Mutating a nanobody against Tae4

The target is Tae4, a type VI secretion system amidase effector from Pseudomonadota.

Target sequence: MKPSFFTLKKKHYSSVQIDGDVLYSEVGYNYEALQQQNAGYVNTCATRMSLALIKSGVSFNGRLTIKSGDWKGKKIETGAKLLADQLSRADVFGRPVIWCDSEKFKTDTSNKRGVVFFWKITGYGGGHIDLIEPSTTGAICHSHCYFSCKEIWFWELN

Starting nanobody, numbered sequentially like the target: QVQLQESGGGLVQAGGSLRLSCAASGITIINKQLAWYRQTPGKQRERIAIISFEGETSYVDSVKGRFTISRDDAKNTMYLQMNSLIPEDTAVYYCNLIDYSVRPPEEFWGRGTQVTVSS

The two are predicted to dock like this:
């Protein structure tokens, strides 16, 4: 079942507040060592979202086993697109609403909050998964919004 | 044609500072993964600092707290601020860019700039 937005946000580590080394240390990994294996580990958005979802009681599959702490043995999905695919399953969050136009997304969701996935970000080509909510200056993400992308997936949370 | 050009290297006394620049042409650094490597003769090239497209940074222990990687997307340039330099920092420094927007990902290297730290 979907957690409330507030519940999920309290457990989500923003990349502007919590560094990747603190994040990975909590789950039993050395951030730099992971990057020596694969430089893509410098990208942490799916790990941050996975951990917040795990802490909120959401069940899904993942590729990285938590090695230490209260959540030892649970699995993190480190890939943003793969995590978005997990959330799209009917037994997790269900189908997102998908936009191909970021201005229409902003208009359609101007008073909504939830999980957002930016797919095929211009210049990067991969995805970013985050929390998004309204503010006095428009939609803001807990870490960062990437509105220059091919698709925006959204799961509204209460 | 993609080029990465390092600058700012040279000779500096121990305890001093240098700022290296890596200017990109033929590609934008926006949403690219960037890194600094260094190499001493006879050793493998070592990644010492990395910055994600999102701006997250990581450093090897030997430079943590002394070196700062940064990016200026408007100038299409990456930087390495090097403080409290020691003779062991003497190396050729290379900038690195990975473009994940293509399949397979493309990797680009600068030609390197020499940093020499005298005691």
């Amino acid at each position: 079942m979907k957690p409330s937005f507030f519940t999920l946000k309290k457990k989500h580590y923003s990349s502007v507040q919590i560094d990747g080394d603190v994040l990975y240390s909590e789950v039993g990994y050395n951030y730099e060592a992971l990057q020596q294996q694969n430089a893509g580990y410098v990208n942490t958005c799916a790990t941050r979202m996975s951990l917040a979802l795990i802490k909120s009681g959401v069940s899904f599959n993942g590729r990285l086993t938590i090695k230490s702490g209260d959540w030892k043995g649970k699995k993190i999905e480190t890939g943003a697109k793969l995590l978005a695919d997990q959330l799209s399953r009917a037994d997790v969050f269900g189908r997102p609403v998908i936009w191909c136009d970021s201005e229409k997304f902003k208009t359609d969701t101007s008073n909504k909050r939830g999980v957002v996935f930016f797919w095929k970000i211009t210049g990067y080509g991969g995805g970013h998964i985050d929390l998004i909510e309204p503010s006095t200056t428009g939609a803001i993400c807990h870490s960062h919004c990437y509105f220059s992308c091919k698709e925006i997936w959204f799961w509204e949370l209460n | 044609q993609v080029q990465l050009q390092e600058s700012g290297g040279g000779l500096v006394q121990a305890g001093g500072s240098l700022r290296l620049s890596c200017a990109a042409s033929g590609i934008t650094i926006i949403n690219k993964q960037l890194a600094w490597y260094r190499q001493t003769p006879g050793k493998q090239r070592e990644r010492i600092a990395i910055i994600s497209f999102e701006g997250e940074t990581s450093y090897v222990d030997s430079v943590k707290g002394r070196f700062t990687i940064s990016r200026d997307d408007a100038k299409n340039t990456m930087y390495l601020q090097m403080n409290s330099l020691i003779p062991e920092d003497t190396a050729v420094y290379y900038c690195n860019l990975i473009d994940y927007s293509v399949r397979p990902p493309e990797e680009f290297w600068g030609r390197g700039t020499q940093v020499t730290v005298s005691s």

All structures and binding outcomes here are computed predictions, and none is a laboratory measurement.

Variant 1. In the nanobody's CDR2, Ser58 lies against the target's Tyr31 and hydrogen bonds to Gln35, while Tyr100 in CDR3 rests on the target's Tyr124. What happens on changing Ser58 to Gly and Tyr100 to Gln?

Result: The variant is predicted to bind much more tightly and becomes the parent, the design on which further mutations are made. Gly58 only grazes Glu32 and Gln35, Gln100 still meets Tyr124, and the nanobody's Ile50 gains contact with the target's Ala39. Neither mutation can be credited separately.

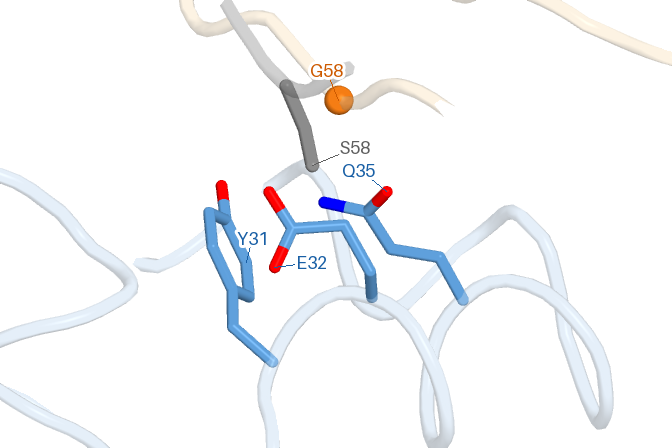
Ser58 to Gly beside Tyr31, Glu32 and Gln35, with the old side chain gray, the new residue orange and target residues blue. Dashes in these pictures mark polar contacts in a single prediction; only those that persist from model to model count as bonds in the text.

Variant 2. Gln33 in CDR1 only brushes the target's Ala39, Val42 and Asn43. What does Gln33 to Ala do?

Result: It is predicted to bind more weakly, so the parent stays. Ala33 makes no lasting target contact, Ile50 leaves Ala39, and the nanobody's Arg103 comes near the like-charged target residue Lys120. Glutamine may help position its neighbors.

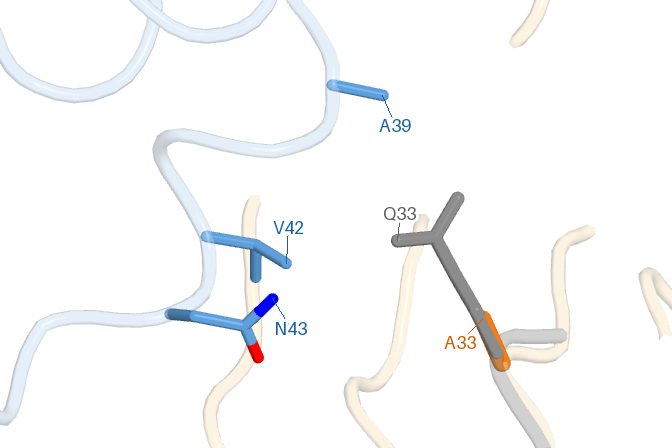
Gln33 to Ala near the target's Ala39, Val42 and Asn43.

Variant 3. Phe53 in CDR2 nestles against the target's Asn43, Ile121, Tyr124 and Tyr146. Ser101 in CDR3 touches Gly123 and Tyr124, pairing its backbone with that of Tyr124. How does Phe53 to Leu with Ser101 to Pro fare?

Result: This pair is predicted to bind much more weakly and is dropped. Leu53 reaches only the tyrosines, Pro101 touches Tyr124 without the hydrogen bond, and the nanobody's Glu54 loses the target's His128 and Tyr146. Losing the ring, or the backbone pairing, could each be responsible.

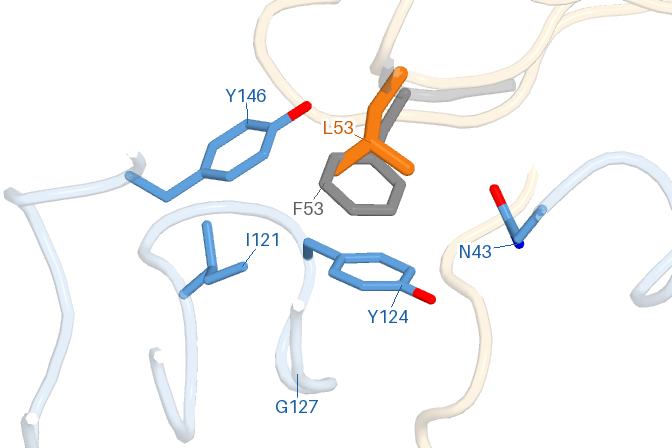
Phe53 to Leu among the target's Asn43, Ile121, Tyr124 and Tyr146.

Variant 4. Ser52 in CDR2 sits against the target's Val42. What follows from Ser52 to Gly?

Result: Predicted binding is about the same, and the parent is retained. Gly52 just skims Val42 and Asn43, and Glu54 no longer rests on His128. The serine side chain apparently contributes little.

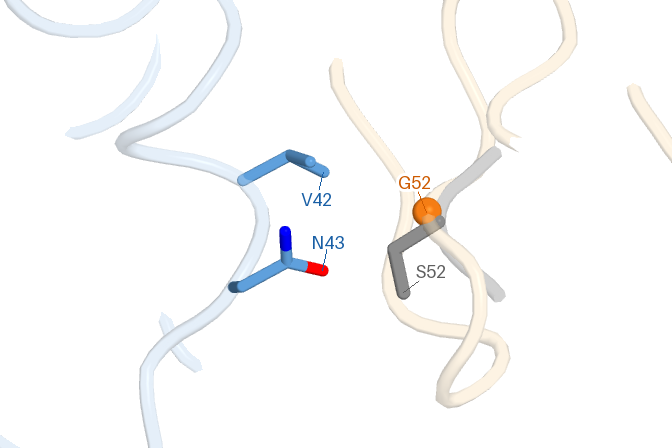
Ser52 to Gly beside the target's Val42 and Asn43.

Variant 5. The nanobody's Gly58 has only faint contact with the target's helical residues Glu32 and Gln35. What is the effect of Gly58 to Ala?

Result: The alanine variant is predicted to bind more tightly and takes over as parent. Ala58 settles against Tyr31 and Gln35, and the nanobody's framework residue Arg47 gains hydrogen bonds to Gln35 and Gln36. A methyl group probably fills a small gap, and may also steady the backbone.

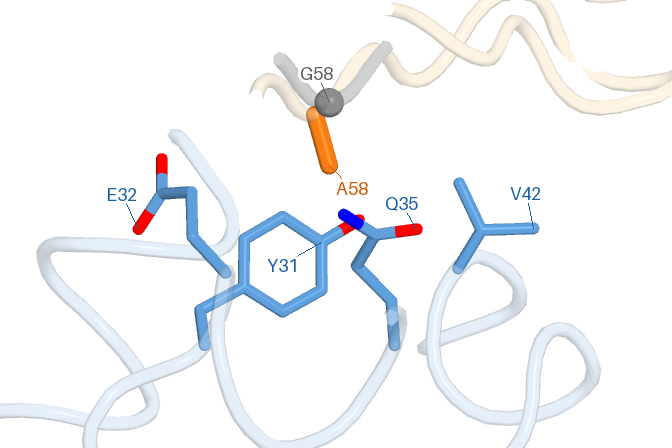
Gly58 to Ala near the target's Tyr31, Glu32, Gln35 and Val42.

Variant 6. Asn31 in CDR1 hydrogen bonds to the backbone of the target's Thr122 and lies against Gly123 and Tyr124. How does Asn31 to Gly compare?

Result: With glycine, the nanobody is predicted to bind more tightly, making this the new parent. Gly31 has only slight contact with those residues, while Phe53 leaves Asn43, Gln100 leaves Tyr124 and Arg47 leaves Ala39. The contacts do not explain the gain, though glycine might relieve strain in the loop.

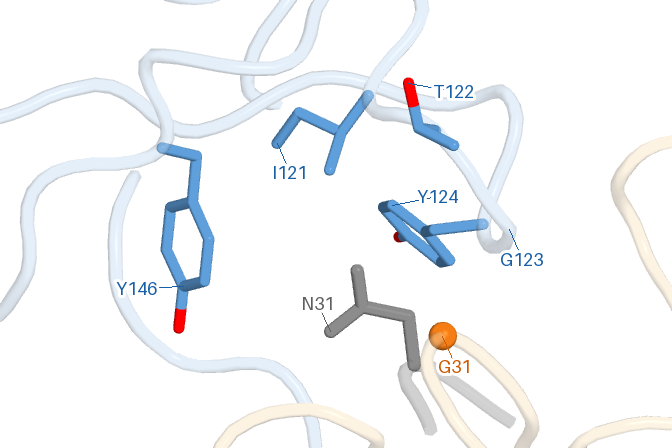
Asn31 to Gly beside the target's Thr122, Gly123 and Tyr124.

Variant 7. The nanobody's Phe53 now rests on the target's Ile121, Tyr124 and Tyr146. What happens with Phe53 to Ile?

Result: The variant is predicted to bind more weakly and is set aside. Ile53 keeps the tyrosines but misses Ile121. Glu54 stops packing against His128 and Tyr146, and both it and the nanobody's Glu56 pick up the target's Ser15. Isoleucine is hydrophobic too, but probably cannot span this patch as a flat ring does.

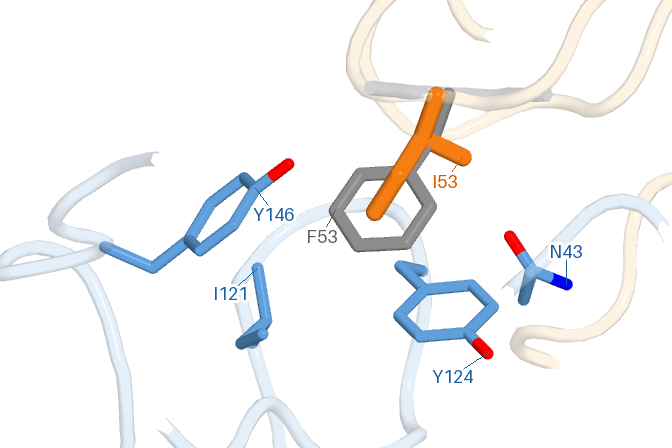
Phe53 to Ile among the target's Asn43, Ile121, Tyr124 and Tyr146.

Variant 8. Ile30 in CDR1 grazes the target's Gly123, and Phe53 covers Ile121, Tyr124 and Tyr146. What comes of Ile30 to His with Phe53 to Glu?

Result: The combination is predicted to bind much more weakly, leaving the parent in place. No reliable bound arrangement emerges, so its contacts are unknown. Putting a charge against a hydrophobic patch is a plausible cause, but the histidine's share cannot be separated.

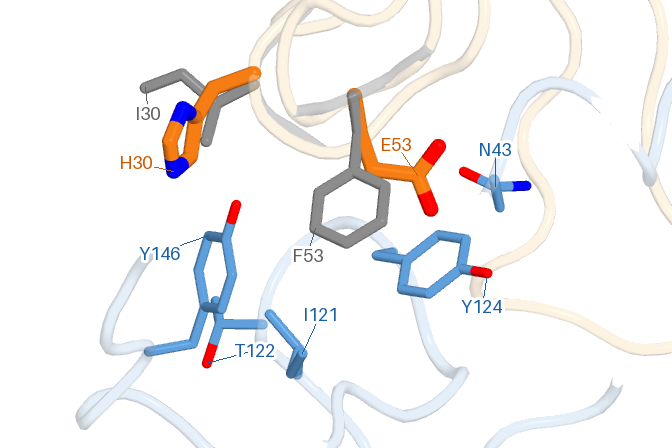
Phe53 to Glu and Ile30 to His, laid onto the parent's pose near the target's Ile121, Thr122, Tyr124 and Tyr146.

Variant 9. Starting again from the nanobody's Phe53, set against the target's Ile121, Tyr124 and Tyr146, what does Phe53 to Val do?

Result: Valine is predicted to bind much more weakly and is not kept. Val53 reaches only Tyr124, and Glu54 loses its contact with His144 and its hydrogen bond to Tyr146. The decline from phenylalanine through isoleucine to valine suggests that this site rewards hydrophobic size and reach.

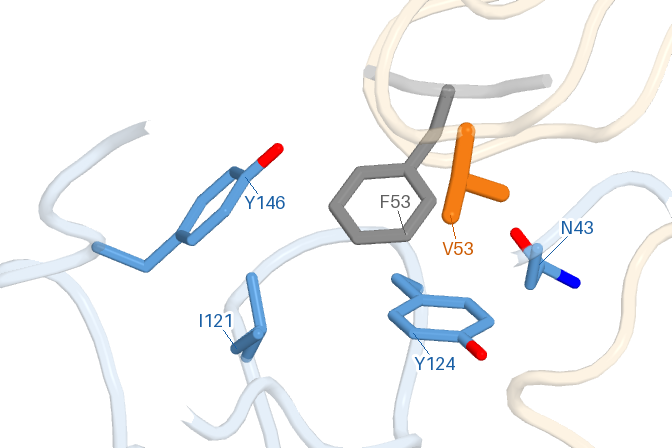
Phe53 to Val among the target's Asn43, Ile121, Tyr124 and Tyr146.

Variant 10. Glu54 in CDR2 hydrogen bonds to the target's His128 and Tyr146, and lies against them and His144. What is the outcome of Glu54 to Tyr?

Result: The parent stays, since this variant is predicted to bind much more weakly. Tyr54 leaves both histidines, resting on Asn43 and Tyr146 and hydrogen bonding to the backbone of Thr44. The ring may be too bulky for the space that glutamate occupies.

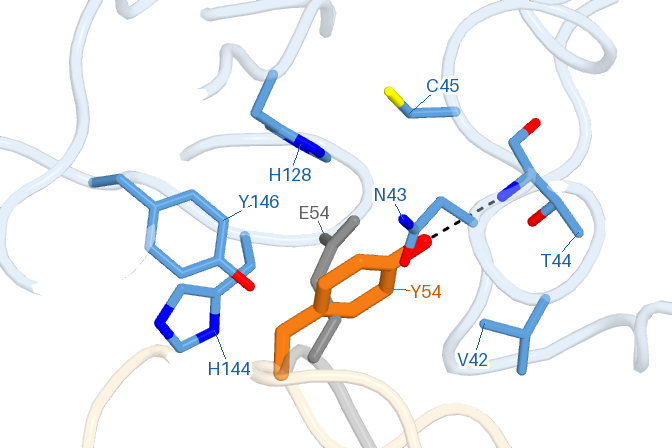
Glu54 to Tyr near the target's Asn43, Thr44, His128, His144 and Tyr146.

Variant 11. The nanobody's Ser52 still contacts the target's Val42. How does Ser52 to Thr fare?

Result: It is predicted to bind much more weakly and is discarded. Thr52 presses on both Val42 and Asn43, while Arg47 loses its hydrogen bond to Gln36, Ile50 loses Ala39 and Glu54 packs less well at His128. Since glycine is tolerated here, the extra methyl probably crowds a tight spot.

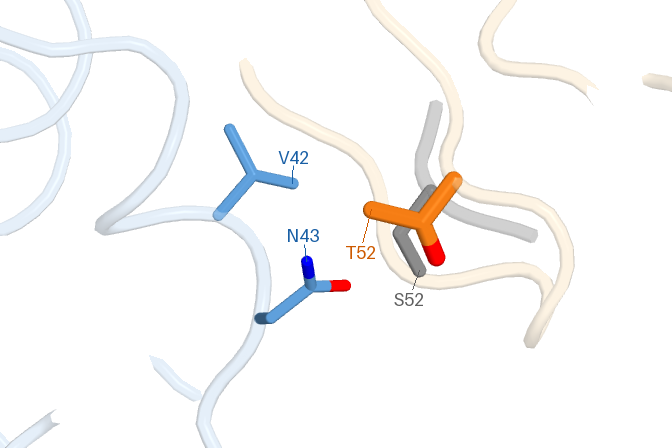
Ser52 to Thr beside the target's Val42 and Asn43.

Variant 12. Ile30 in CDR1 makes only glancing contact with the target's Gly123. What about Ile30 to Leu?

Result: Predicted binding hardly changes, and the parent keeps isoleucine. Leu30 grazes Gly123 in the same way, suggesting that the exact shape of this peripheral side chain matters little.

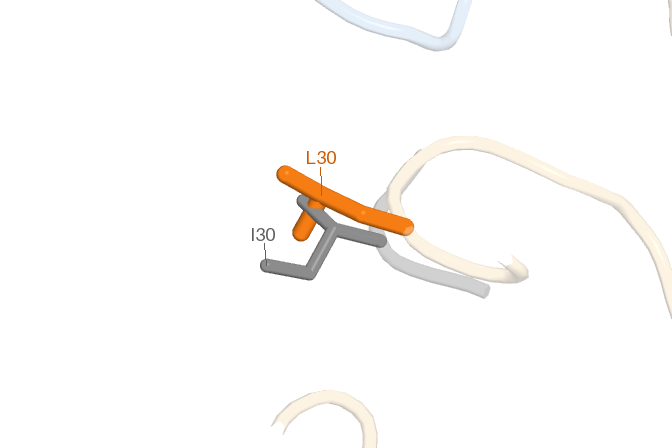
Ile30 to Leu, with no target residue close enough to be drawn.

Variant 13. The nanobody's Glu54 meets the target's His128, His144 and Tyr146, with hydrogen bonds to His128 and Tyr146. What does Glu54 to Ser do?

Result: The variant is predicted to bind about as tightly as the parent, which is retained. Ser54 merely brushes Asn43 and Tyr146. Glutamate's hydrogen bonds may do little more than repay the cost of removing water from its charge. This also points to bulk, more than lost bonds, as tyrosine's problem.

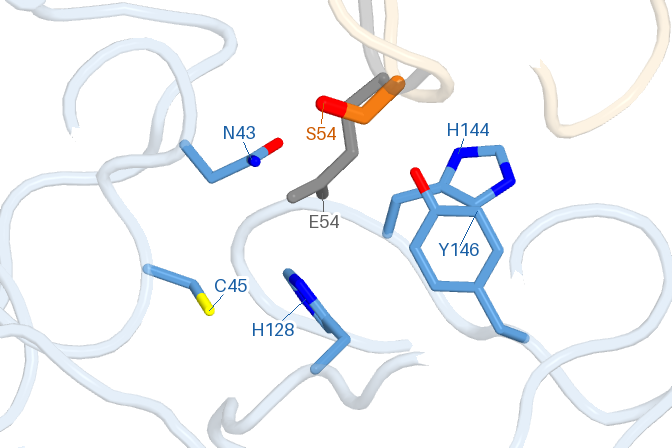
Glu54 to Ser near the target's Asn43, His128, His144 and Tyr146.

Variant 14. Glu56 in CDR2 rests on and hydrogen bonds to the target's Thr44, and forms a salt bridge with Arg48. What follows from Glu56 to Ser?

Result: Here the nanobody is predicted to bind much more weakly, so Glu56 stays. Ser56 only skims Tyr31, Val42 and Thr44, and Glu54 loses His144 and its hydrogen bond to Tyr146. Serine is short and neutral, so the lost pairing with Arg48 and Thr44 is the likely cause.

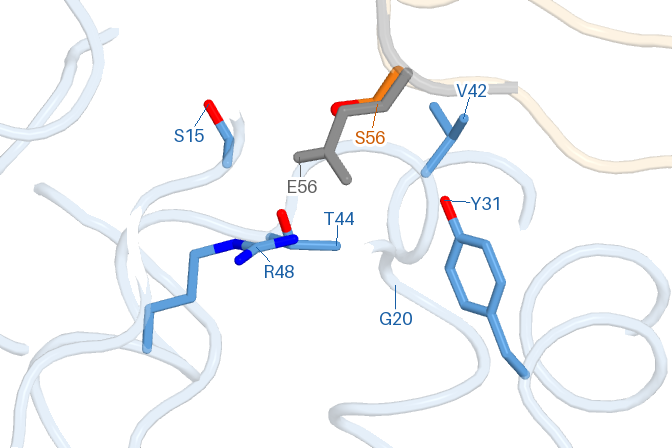
Glu56 to Ser near the target's Tyr31, Val42, Thr44 and Arg48.

Variant 15. The nanobody's Ala58 sits against the target's Tyr31 and Gln35. What is the effect of Ala58 to Asn?

Result: Asparagine is predicted to bind much more weakly and is not carried forward. Asn58 contacts Tyr31, Gln35 and also Glu32. That target glutamate loses its hydrogen bond to the nanobody's Tyr59 backbone and its packing with Lys64. It bonds instead to the backbone of Asp61, bringing negative charges together. The larger side chain probably disturbs the fit against this helix.

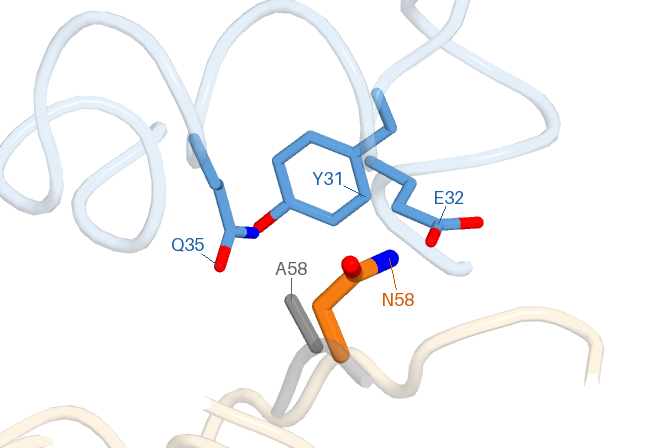
Ala58 to Asn beside the target's Tyr31, Glu32 and Gln35.

Variant 16. Lys32 in CDR1 hydrogen bonds to the backbone of the target's Gly123. How does Lys32 to His compare?

Result: The variant is predicted to bind much more weakly, and lysine remains. Yet His32 keeps the hydrogen bond and lies against Gly123, and the nanobody's Gly31 gains a backbone bond to Tyr124, although Glu54 loses His144. These contacts do not account for so large a drop. Lysine's charge or flexible length may matter.

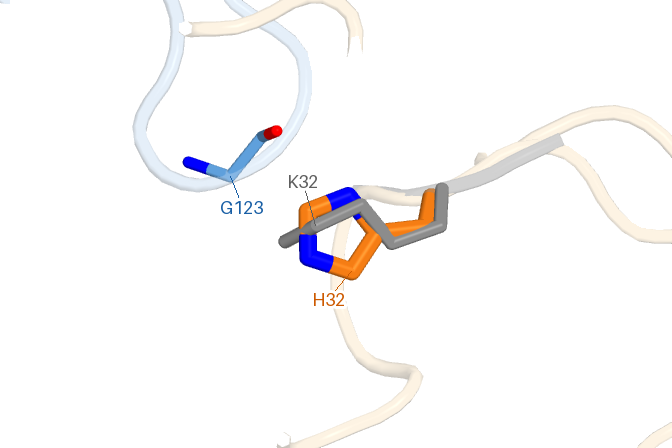
Lys32 to His beside the target's Gly123.

Variant 17. The nanobody's Lys32 bonds to the target's Gly123 backbone, and Phe53 covers Ile121, Tyr124 and Tyr146. What happens with Lys32 to Asn plus Phe53 to Leu?

Result: Together they are predicted to bind much more weakly, and neither is kept. The complex is too uncertain for contacts to be read, and this variant alone cannot divide the loss between the mutations.

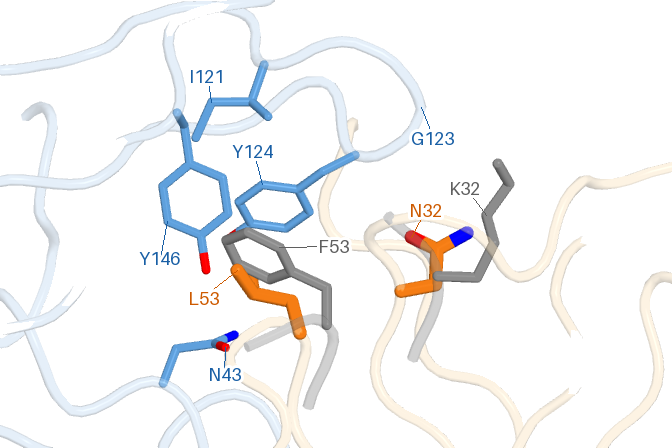
Phe53 to Leu and Lys32 to Asn near the target's Ile121, Gly123, Tyr124 and Tyr146.

Variant 18. With the nanobody's Lys32 again bonded to the target's Gly123 backbone, what does Lys32 to Asn do alone?

Result: This too is predicted to bind much more weakly, so the parent stands. Asn32 grazes Gly123 without a hydrogen bond, and Glu54 loses His144. This mutation is thus enough for a large loss without Leu53. Since histidine keeps the bond and still fares poorly, the site seems to favor a long, positively charged side chain.

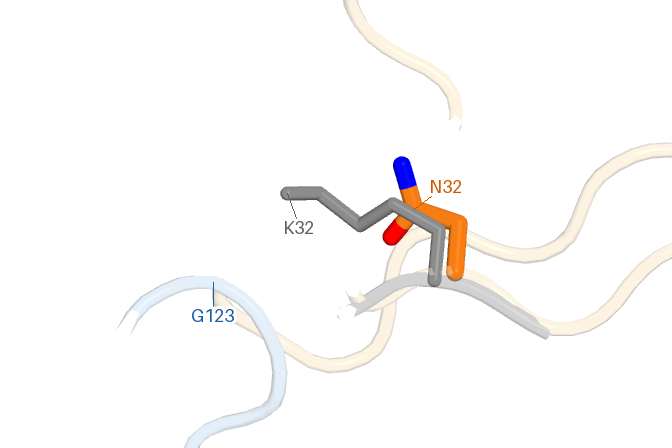
Lys32 to Asn beside the target's Gly123.

The best design overall is variant 6, which differs from the start by Asn31 to Gly, Ser58 to Ala and Tyr100 to Gln. It is predicted to bind much more tightly than the starting nanobody, with a confidently modelled interface.

Final sequence: QVQLQESGGGLVQAGGSLRLSCAASGITIIGKQLAWYRQTPGKQRERIAIISFEGETAYVDSVKGRFTISRDDAKNTMYLQMNSLIPEDTAVYYCNLIDQSVRPPEEFWGRGTQVTVSS

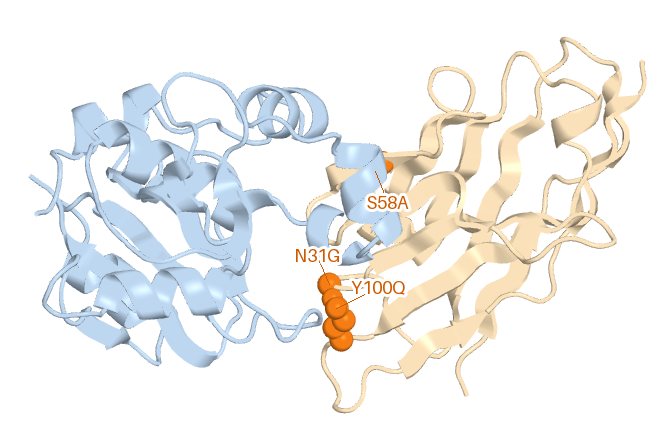
The whole final complex, with the target pale blue, the nanobody pale orange and side chains that differ from the start as orange spheres.

Against Tae4, the predictions favor three nanobody side chains in particular: a large aromatic at 53 across the target's Ile121, Tyr124 and Tyr146, glutamate at 56 facing Thr44 and Arg48, and lysine at 32 reaching the Gly123 backbone. The nanobody's Arg47, Ile50, Tyr59 and Lys64 add contacts along the target's helices, and Ser101 pairs with the Tyr124 backbone, though none is tested singly.

Elsewhere, the predictions mostly favor small residues: glycine at nanobody position 31, alanine at 58, and serine or glycine at 52. Position 54 accepts glutamate or serine, 30 accepts isoleucine or leucine, and 33 prefers glutamine to alanine. They argue against adding bulk at 52, 54 or 58, shrinking 53, and giving up the charged side chains at 32 and 56.